Editing a minibinder against the FAD assembly factor SdhE

The target is the FAD assembly factor SdhE from Hyphomicrobiales.

Target sequence: MDMESDAHTVRLRRLKFRAWHRGIREMDLIFGRFADARLAELDEADLAAFEVLLDEQDKDVFSWYCGEVPLPPEHDTPFFAKLRAFPVHQM

Starting minibinder sequence: PSRIERVIERYERLIESFIEAIRQARERGDEESEEEIRVLRRILVRIVRRAIKRIREVIEEEAQQ

Here is the predicted structure of the unmutated complex.
Amino acid sequence: MDMESDAHTVRLRRLKFRAWHRGIREMDLIFGRFADARLAELDEADLAAFEVLLDEQDKDVFSWYCGEVPLPPEHDTPFFAKLRAFPVHQM
Amino acid sequence: PSRIERVIERYERLIESFIEAIRQARERGDEESEEEIRVLRRILVRIVRRAIKRIREVIEEEAQQ
Repeated sequence: MDMESDAHTVRLRRLKFRAWHRGIREMDLIFGRFADARLAELDEADLAAFEVLLDEQDKDVFSWYCGEVPLPPEHDTPFFAKLRAFPVHQM
Repeated sequence: PSRIERVIERYERLIESFIEAIRQARERGDEESEEEIRVLRRILVRIVRRAIKRIREVIEEEAQQ
């Protein structure tokens, strides 16, 4: 129980760190603000989808976010919809 | 809503969010906010360019029907 709670806390801290430490500042802002505001309320499916998306190249994610390139099926998830709908001004 | 209206609504919501984020950063007015504004502007310009291109695509597709 306590080890599982600690593991969850460590996972969220790592996700928040990864979200703010991207290769381009645009993605720092997009991922980082989302993580600051929403990370604690994400369920397991959303957390897993976030982790998978964070493994992608920032150039690709940014293109998907802006709609320049079609979203790949593996990222066409409720999580990505939440990310795209998140109002970045609510930091 | 029409196809064009759905495209406009999707991009408008996103664009308004970034515009408001810039407005809030200007209210703070510190040096960190200046860099934040530069980043937000880069994102906003790219989204606006994509929105315009997408609207043109839909107009052209409907004109060919």

Both the structures and the effects on binding described here are computed estimates, and none has been tested in the laboratory.

1. The first mutant was E20N/L40V/R46N, made on the starting design, which served as the first parent sequence (the best design so far). The edits were expected to reduce affinity strongly, so the parent sequence stayed as it was. In the parent, E20 on the binder's first helix touched target H89, and L40 on the second helix covered target L29. R46, also on the second helix, lay against target F62 and C66, hydrogen-bonded to S63 and formed a salt bridge with E68. The mutant could not be placed reliably on the target, so its new contacts cannot be read. One plausible reason is that asparagine at 46 has no charge to pair with E68, but the three edits were not separated.

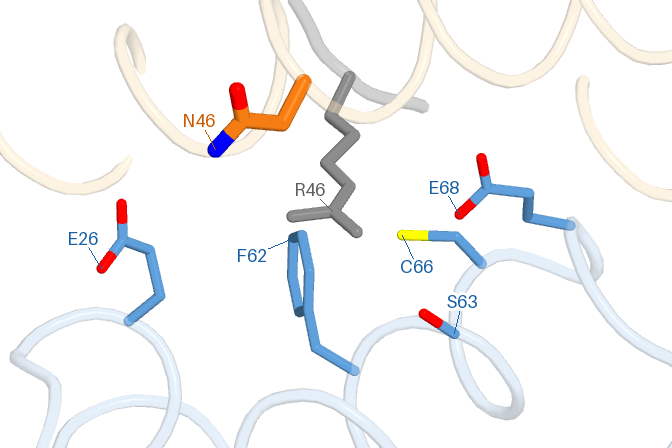
R46N, with target residues F62, S63, C66 and E68; the old side chain is gray, the new one orange and the target blue. These views use one predicted model apiece and draw its polar contacts as dashes; only those that persist from model to model count as bonds in the text.

2. The next mutant, F18M/E20G/E35R, again started from the original design. The predicted effect was strongly negative, and the parent sequence was kept. F18, on the first helix, had sat against target Y65 and V88, while E20 touched H89. On the second helix, E35 had formed a salt bridge with target R25. Once more the model gave no dependable placement. E35R put a positive charge where a negative one had faced an arginine, and that repulsion may have contributed. The separate shares of F18M and E20G are unknown.

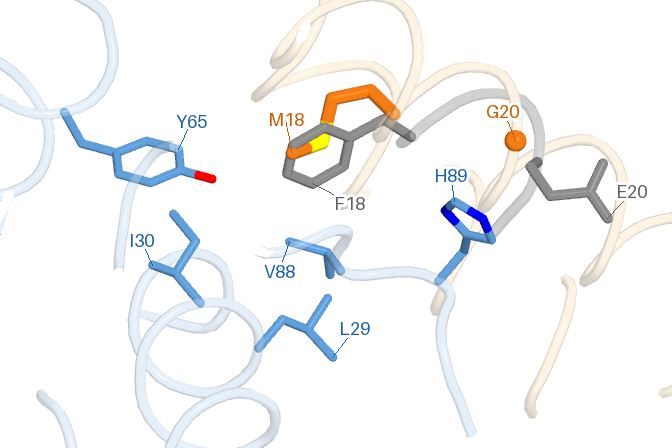
F18M and E20G, with target residues Y65, V88 and H89.

3. Q24A was a single edit near the end of the first helix. It was expected to reduce affinity, and the parent sequence did not change. Q24 had made only a slight contact with target H89, and A24 made no steady one. Nearby, binder S17 also lost its contact with P87 and its hydrogen bond to H89. Alanine is shorter than glutamine and cannot hydrogen-bond through its side chain, which probably weakened the binder's hold on this end of the target.

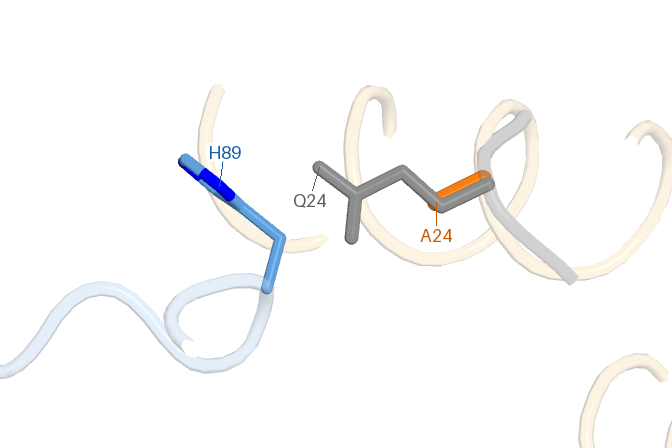
Q24A, beside target residue H89.

4. I47L exchanged one greasy side chain for another of the same size in the middle of the second helix. The edit was expected to enhance affinity, and it was carried forward into a new parent sequence. Both I47 and L47 rested against target C66, so the contact at the edited position did not explain the gain. The other changes were on the first helix: the backbone of R10 hydrogen-bonded to target R84, L14 reached R84 as well as Y65, and S17 hydrogen-bonded to the backbone of H89. How the edit led to these changes is not clear from the contacts.

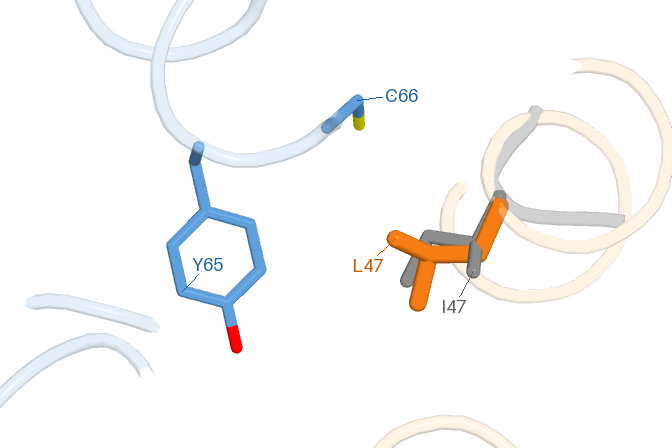
I47L, with target residues Y65 and C66.

5. E16T/R49I/E62D altered three positions that had no steady contact with the target, one on the first helix and two on the second. The predicted effect was negative, and the parent sequence remained the one carrying L47. None of the new side chains reached the target either. Two contacts with target R84 disappeared elsewhere, the backbone hydrogen bond from R10 and the contact from L14. The contacts do not show which edit was responsible, or why.

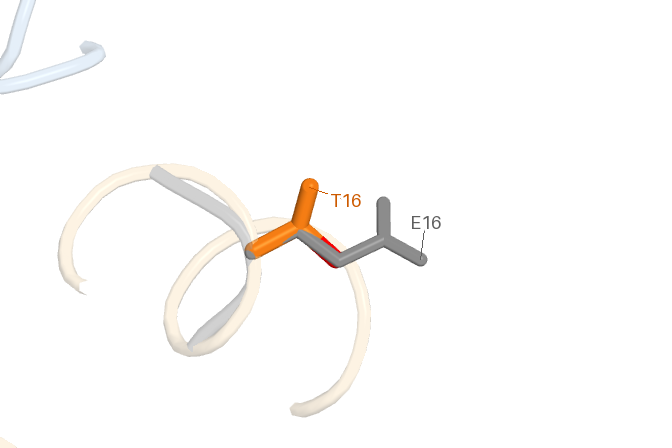
E16T, at a position with no target residue close by.

6. R10E/L14M/E20L changed three positions along the first helix. Together the edits were expected to enhance affinity, and all three passed into the new parent sequence. R10 had placed a positive charge close to target R84, although its backbone also hydrogen-bonded there; E10 formed a salt bridge with R84 instead. M14 kept the contacts of L14 with Y65 and R84, and L20 still touched H89. Q24 now hydrogen-bonded to the backbone of Q90, while S17 lost its contact with P87. Replacing a like charge with an opposite one beside R84 probably helped, but the edits were tested only as a group.

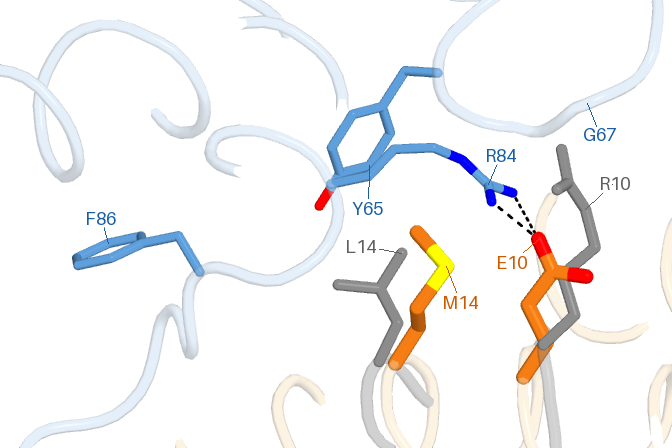
R10E and L14M, with target residues Y65 and R84.

7. R26I replaced a charged side chain with a greasy one on the first helix. The predicted effect was close to zero, so the parent sequence was unchanged. Neither R26 nor I26 made a steady contact with the target. The neutral result is what one would expect of a position that takes no direct part in the interface.

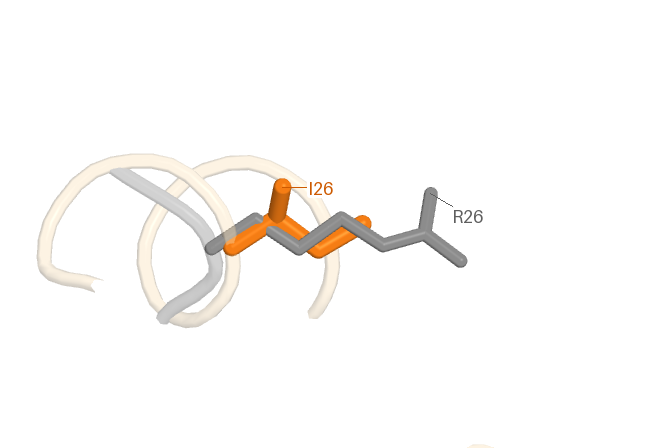
R26I, at a position with no target residue close by.

8. A21E/R42Q/R50K mixed one edit on the first helix with two on the second. It was expected to reduce affinity strongly, and the parent sequence was retained. A21 had nestled against target V88 and H89; E21 kept H89, lost V88 and gained a salt bridge with R33. R42 had formed a salt bridge with target E26, which Q42 only grazed. R50 had hydrogen-bonded to the backbone of G67, whereas K50 formed a salt bridge with E68. New charge pairs therefore did not rescue the mutant. The uncharged glutamine at 42 could not pair with E26, a likely but unisolated part of the loss.

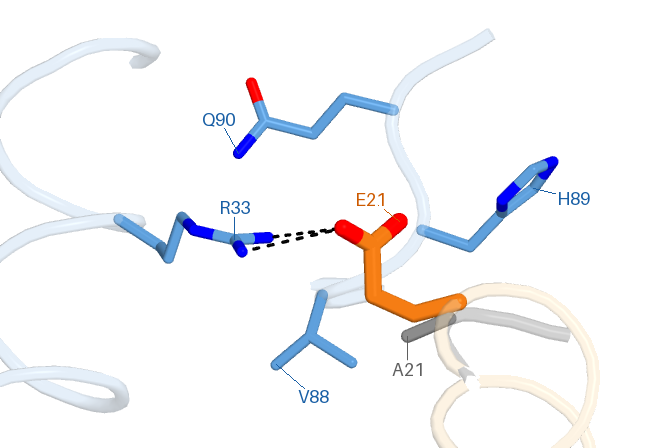
A21E, with target residues R33, V88 and H89.

9. E36W placed a large aromatic side chain on the second helix. Affinity was predicted to stay about the same, and the parent sequence kept E36. That glutamate had formed a salt bridge with target R33. W36 gave it up and lay against target W20, R25 and L29 instead, while binder E35 lost some of its contact with R25. The broad new contact may have roughly paid for the lost charge pair.

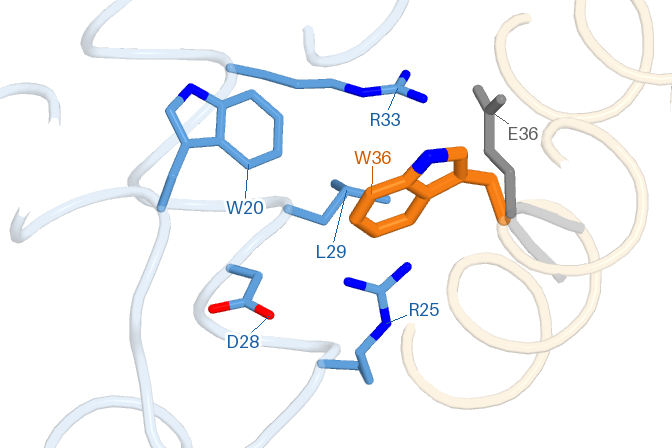
E36W, with target residues W20, R25, L29 and R33.

10. M14V/Q24T/R46M combined two edits on the first helix with one on the second. The predicted effect was negative, and the parent sequence stood. V14 had only a faint hold on Y65 and R84, both of which M14 had covered. T24 lost every steady contact, including the hydrogen bond Q24 had made to the backbone of Q90. M46 still touched F62 but no longer reached C66 or E68, and it lost the hydrogen bond to S63. Less contact at all three positions probably explains the drop, though not how much each contributed.

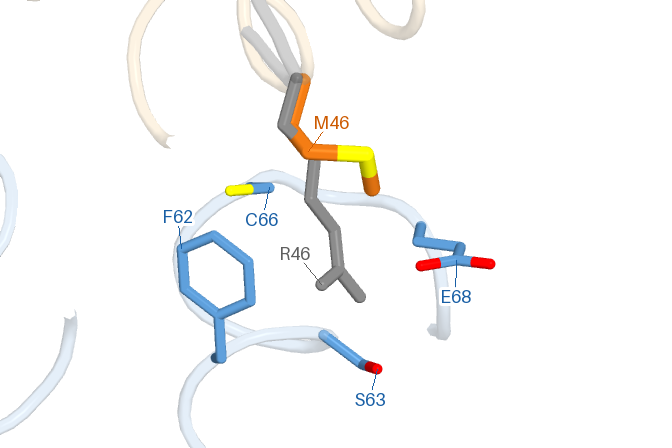
R46M, with target residues F62, S63, C66 and E68.

11. E10Y/F18Y/I43T came next, with two edits to tyrosine and one to threonine. The mutant was expected to reduce affinity strongly, and the parent sequence was not replaced. Y10 exchanged the salt bridge with R84 for a hydrogen bond and side-chain contact. Y18 kept Y65 and V88 and even added a hydrogen bond to Y65. On the second helix, I43 had touched E26, I30 and F62, but T43 kept only F62. Threonine is smaller and more polar than isoleucine, so a poorer fit in this greasy patch may have mattered. The edits were not tested apart.

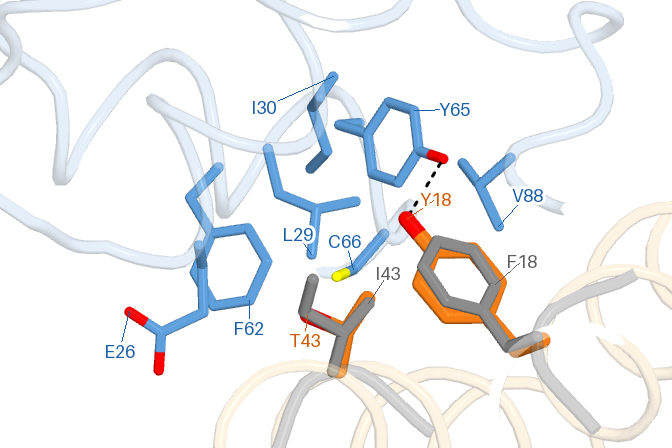
F18Y and I43T, with target residues E26, I30, F62, Y65 and V88.

12. R13N/R54K changed one arginine on each helix. The predicted effect was neutral, and neither edit was carried forward. R13 had hydrogen-bonded to the backbone of target R84 and A85, but N13 made no steady contact. R54 had made none, and K54 only brushed G67. R46 also lost its hydrogen bond to S63. That so little changed in the prediction suggests that the hydrogen bonds of R13 added little, unless the second edit masked a cost.

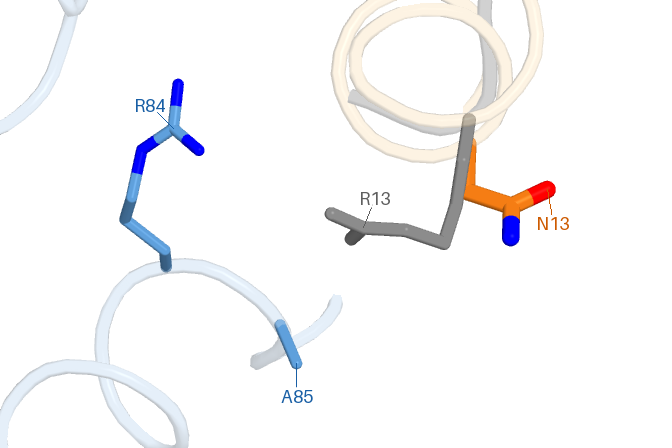
R13N, with target residues R84 and A85.

13. R13Q revisited that first-helix position alone. Affinity was again predicted to be essentially unchanged, and the parent sequence kept its arginine. Q13 lost the same hydrogen bonds to the backbone of R84 and A85, and gained no steady contact in return. With no other edit to confuse matters, this supports the inference that the contacts of R13 were dispensable.

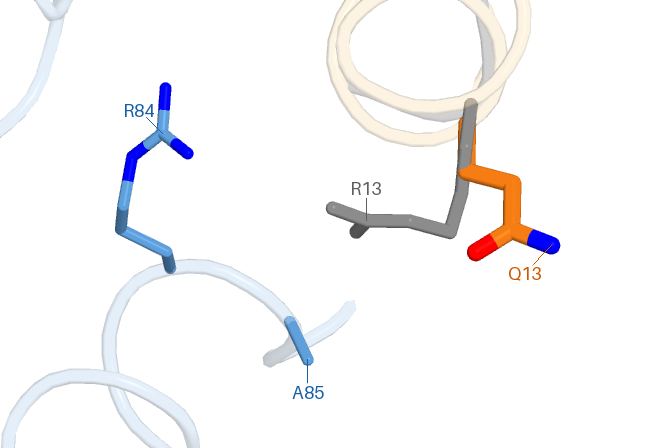
R13Q, with target residues R84 and A85.

14. R50H exchanged an arginine for a histidine on the second helix. The edit was expected to leave affinity about where it was, so the parent sequence persisted. R50 had touched G67 and E68 and hydrogen-bonded to the backbone of G67. H50 touched C66 and E68 and hydrogen-bonded to E68, while R46 lost its direct packing against E68. One polar contact had replaced another, which may be why the estimate barely moved.

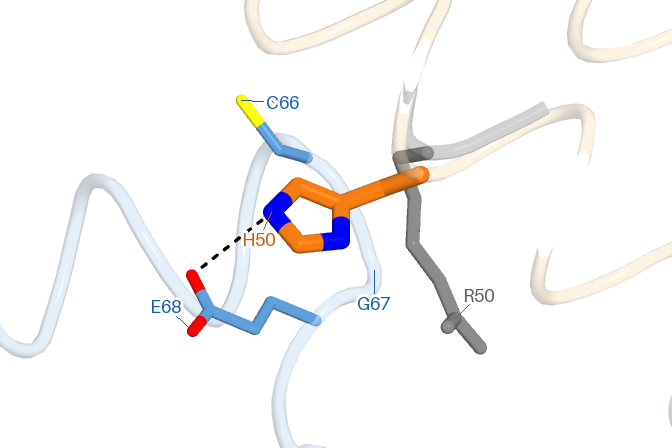
R50H, with target residues C66, G67 and E68.

15. E36Y tried a second aromatic side chain at position 36. It was expected to reduce affinity, and the parent sequence held on to its glutamate. Y36 lay against L29 and hydrogen-bonded to R33, but the salt bridge with R33 was gone. Tyrosine touched fewer target residues than W36 had, so it may have gained too little to offset the lost charge pair.

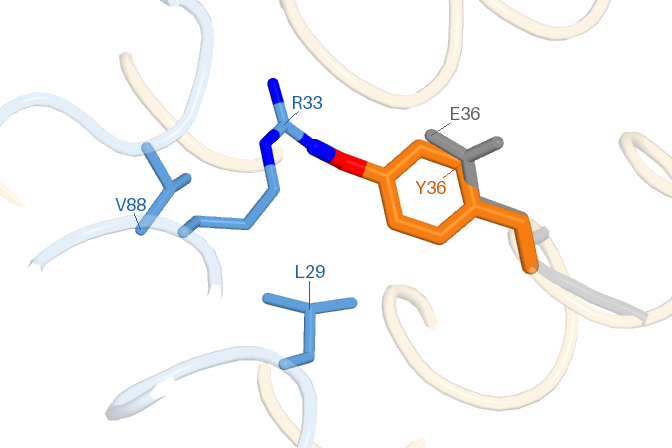
E36Y, with target residues L29 and R33.

16. E36W/R46I/L47V brought tryptophan back to position 36 alongside two greasy edits on the same helix. The predicted effect was negative, and the parent sequence was left alone. W36 made the same contacts with W20, R25 and L29 as before. I46 still touched F62, C66 and E68 but lost the hydrogen bond to S63 and the salt bridge with E68. V47, shorter than leucine, had only a weak contact with C66. Since E36W alone had been neutral, the loss probably came from the other two edits, perhaps through the missing charge at 46.

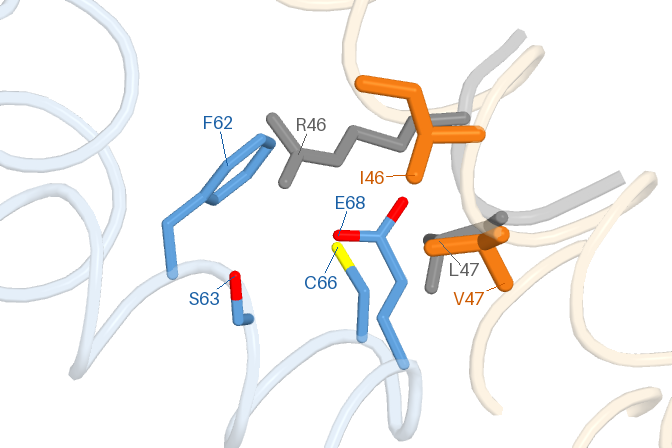
R46I and L47V, with target residues F62, S63, C66 and E68.

17. E35D/E36R/R46T altered three charged positions on the second helix. The mutant was expected to reduce affinity strongly, and the parent sequence survived intact. The binder shifted on the target, and none of the three new side chains made a steady contact. The salt bridges with R25, R33 and E68 were all lost, as were the hydrogen bonds from Q24 to the backbone of Q90 and from R50 to the backbone of G67. Losing three charge pairs at once is a likely cause, though the edits cannot be ranked.

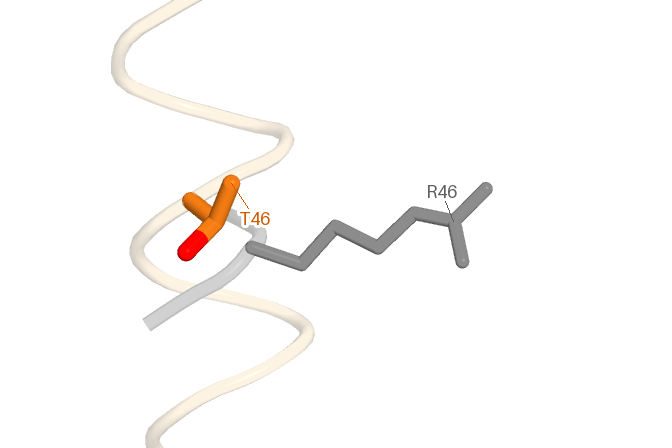
R46T, with the old binder laid onto the new pose and no target residue close by.

18. R46K/R50A edited two neighboring contact points on the second helix. The pair was expected to enhance affinity, and both edits entered the parent sequence. K46 kept the salt bridge with E68 and touched F62, S63 and C66, though it lost the hydrogen bond to S63. A50 gave up the hydrogen bond to the backbone of G67 and settled against C66 and E68. Nearby, K53 gained a hydrogen bond to the backbone of E68. Lysine kept the positive charge that asparagine, methionine, isoleucine and threonine had all removed from position 46, which may be why it was tolerated. The share of each edit is unknown.

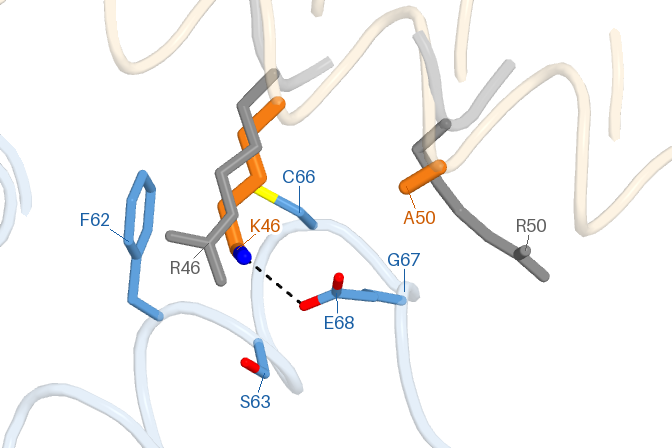
R46K and R50A, with target residues F62, S63, C66, G67 and E68.

This last mutant was the best overall. It carried R10E, L14M, E20L, R46K, I47L and R50A, and was predicted to bind far more strongly than the starting design.

Final sequence: PSRIERVIEEYERMIESFILAIRQARERGDEESEEEIRVLRRILVKLVRAAIKRIREVIEEEAQQ

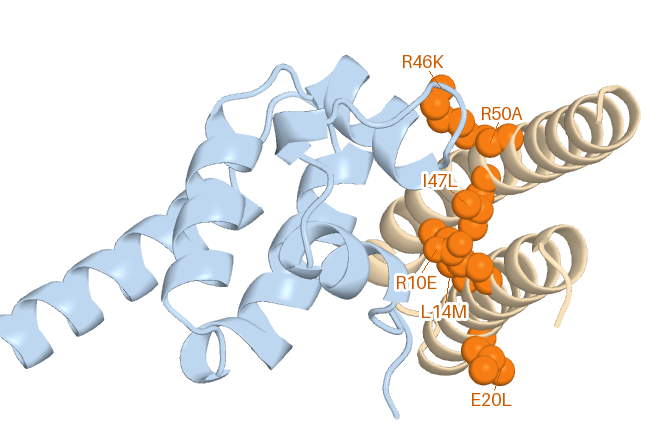
The whole final complex, with the target in pale blue, the binder in pale orange and the side chains that differ from the start as orange spheres.

What this target wants, according to the predictions, is two helices that combine greasy contacts with well-matched charges. On the first helix, the models favor an aromatic F18 against Y65 and V88, a flexible, greasy M14 over Y65 and R84, and a small A21 beside V88 and H89. Leucine at 20 suited H89 in a successful group of edits. Q24 is worth keeping, since alanine alone was predicted to hurt. A negative charge at 10 suits R84, although its benefit was never isolated.

On the second helix, V39, L40 and I43 form a greasy strip over L29, I30 and the side of E26, and L47 meets C66. Around it, the predictions favor glutamates at 35 and 36 facing R25 and R33, and positive charges at 42 and 46 facing E26 and E68. Position 36 also accepted tryptophan, but not tyrosine. Position 50 looks more forgiving: histidine was neutral, and alanine appeared in the best design.

The main things to avoid are uncharged side chains at 46, reversed charge at 35, and shorter or more polar replacements in the greasy strip. Most of these warnings come from grouped edits, so they remain tentative. Positions 13 and 26 offer more freedom, but lack of contact is no guarantee of safety, as the mutant with edits at 16, 49 and 62 showed.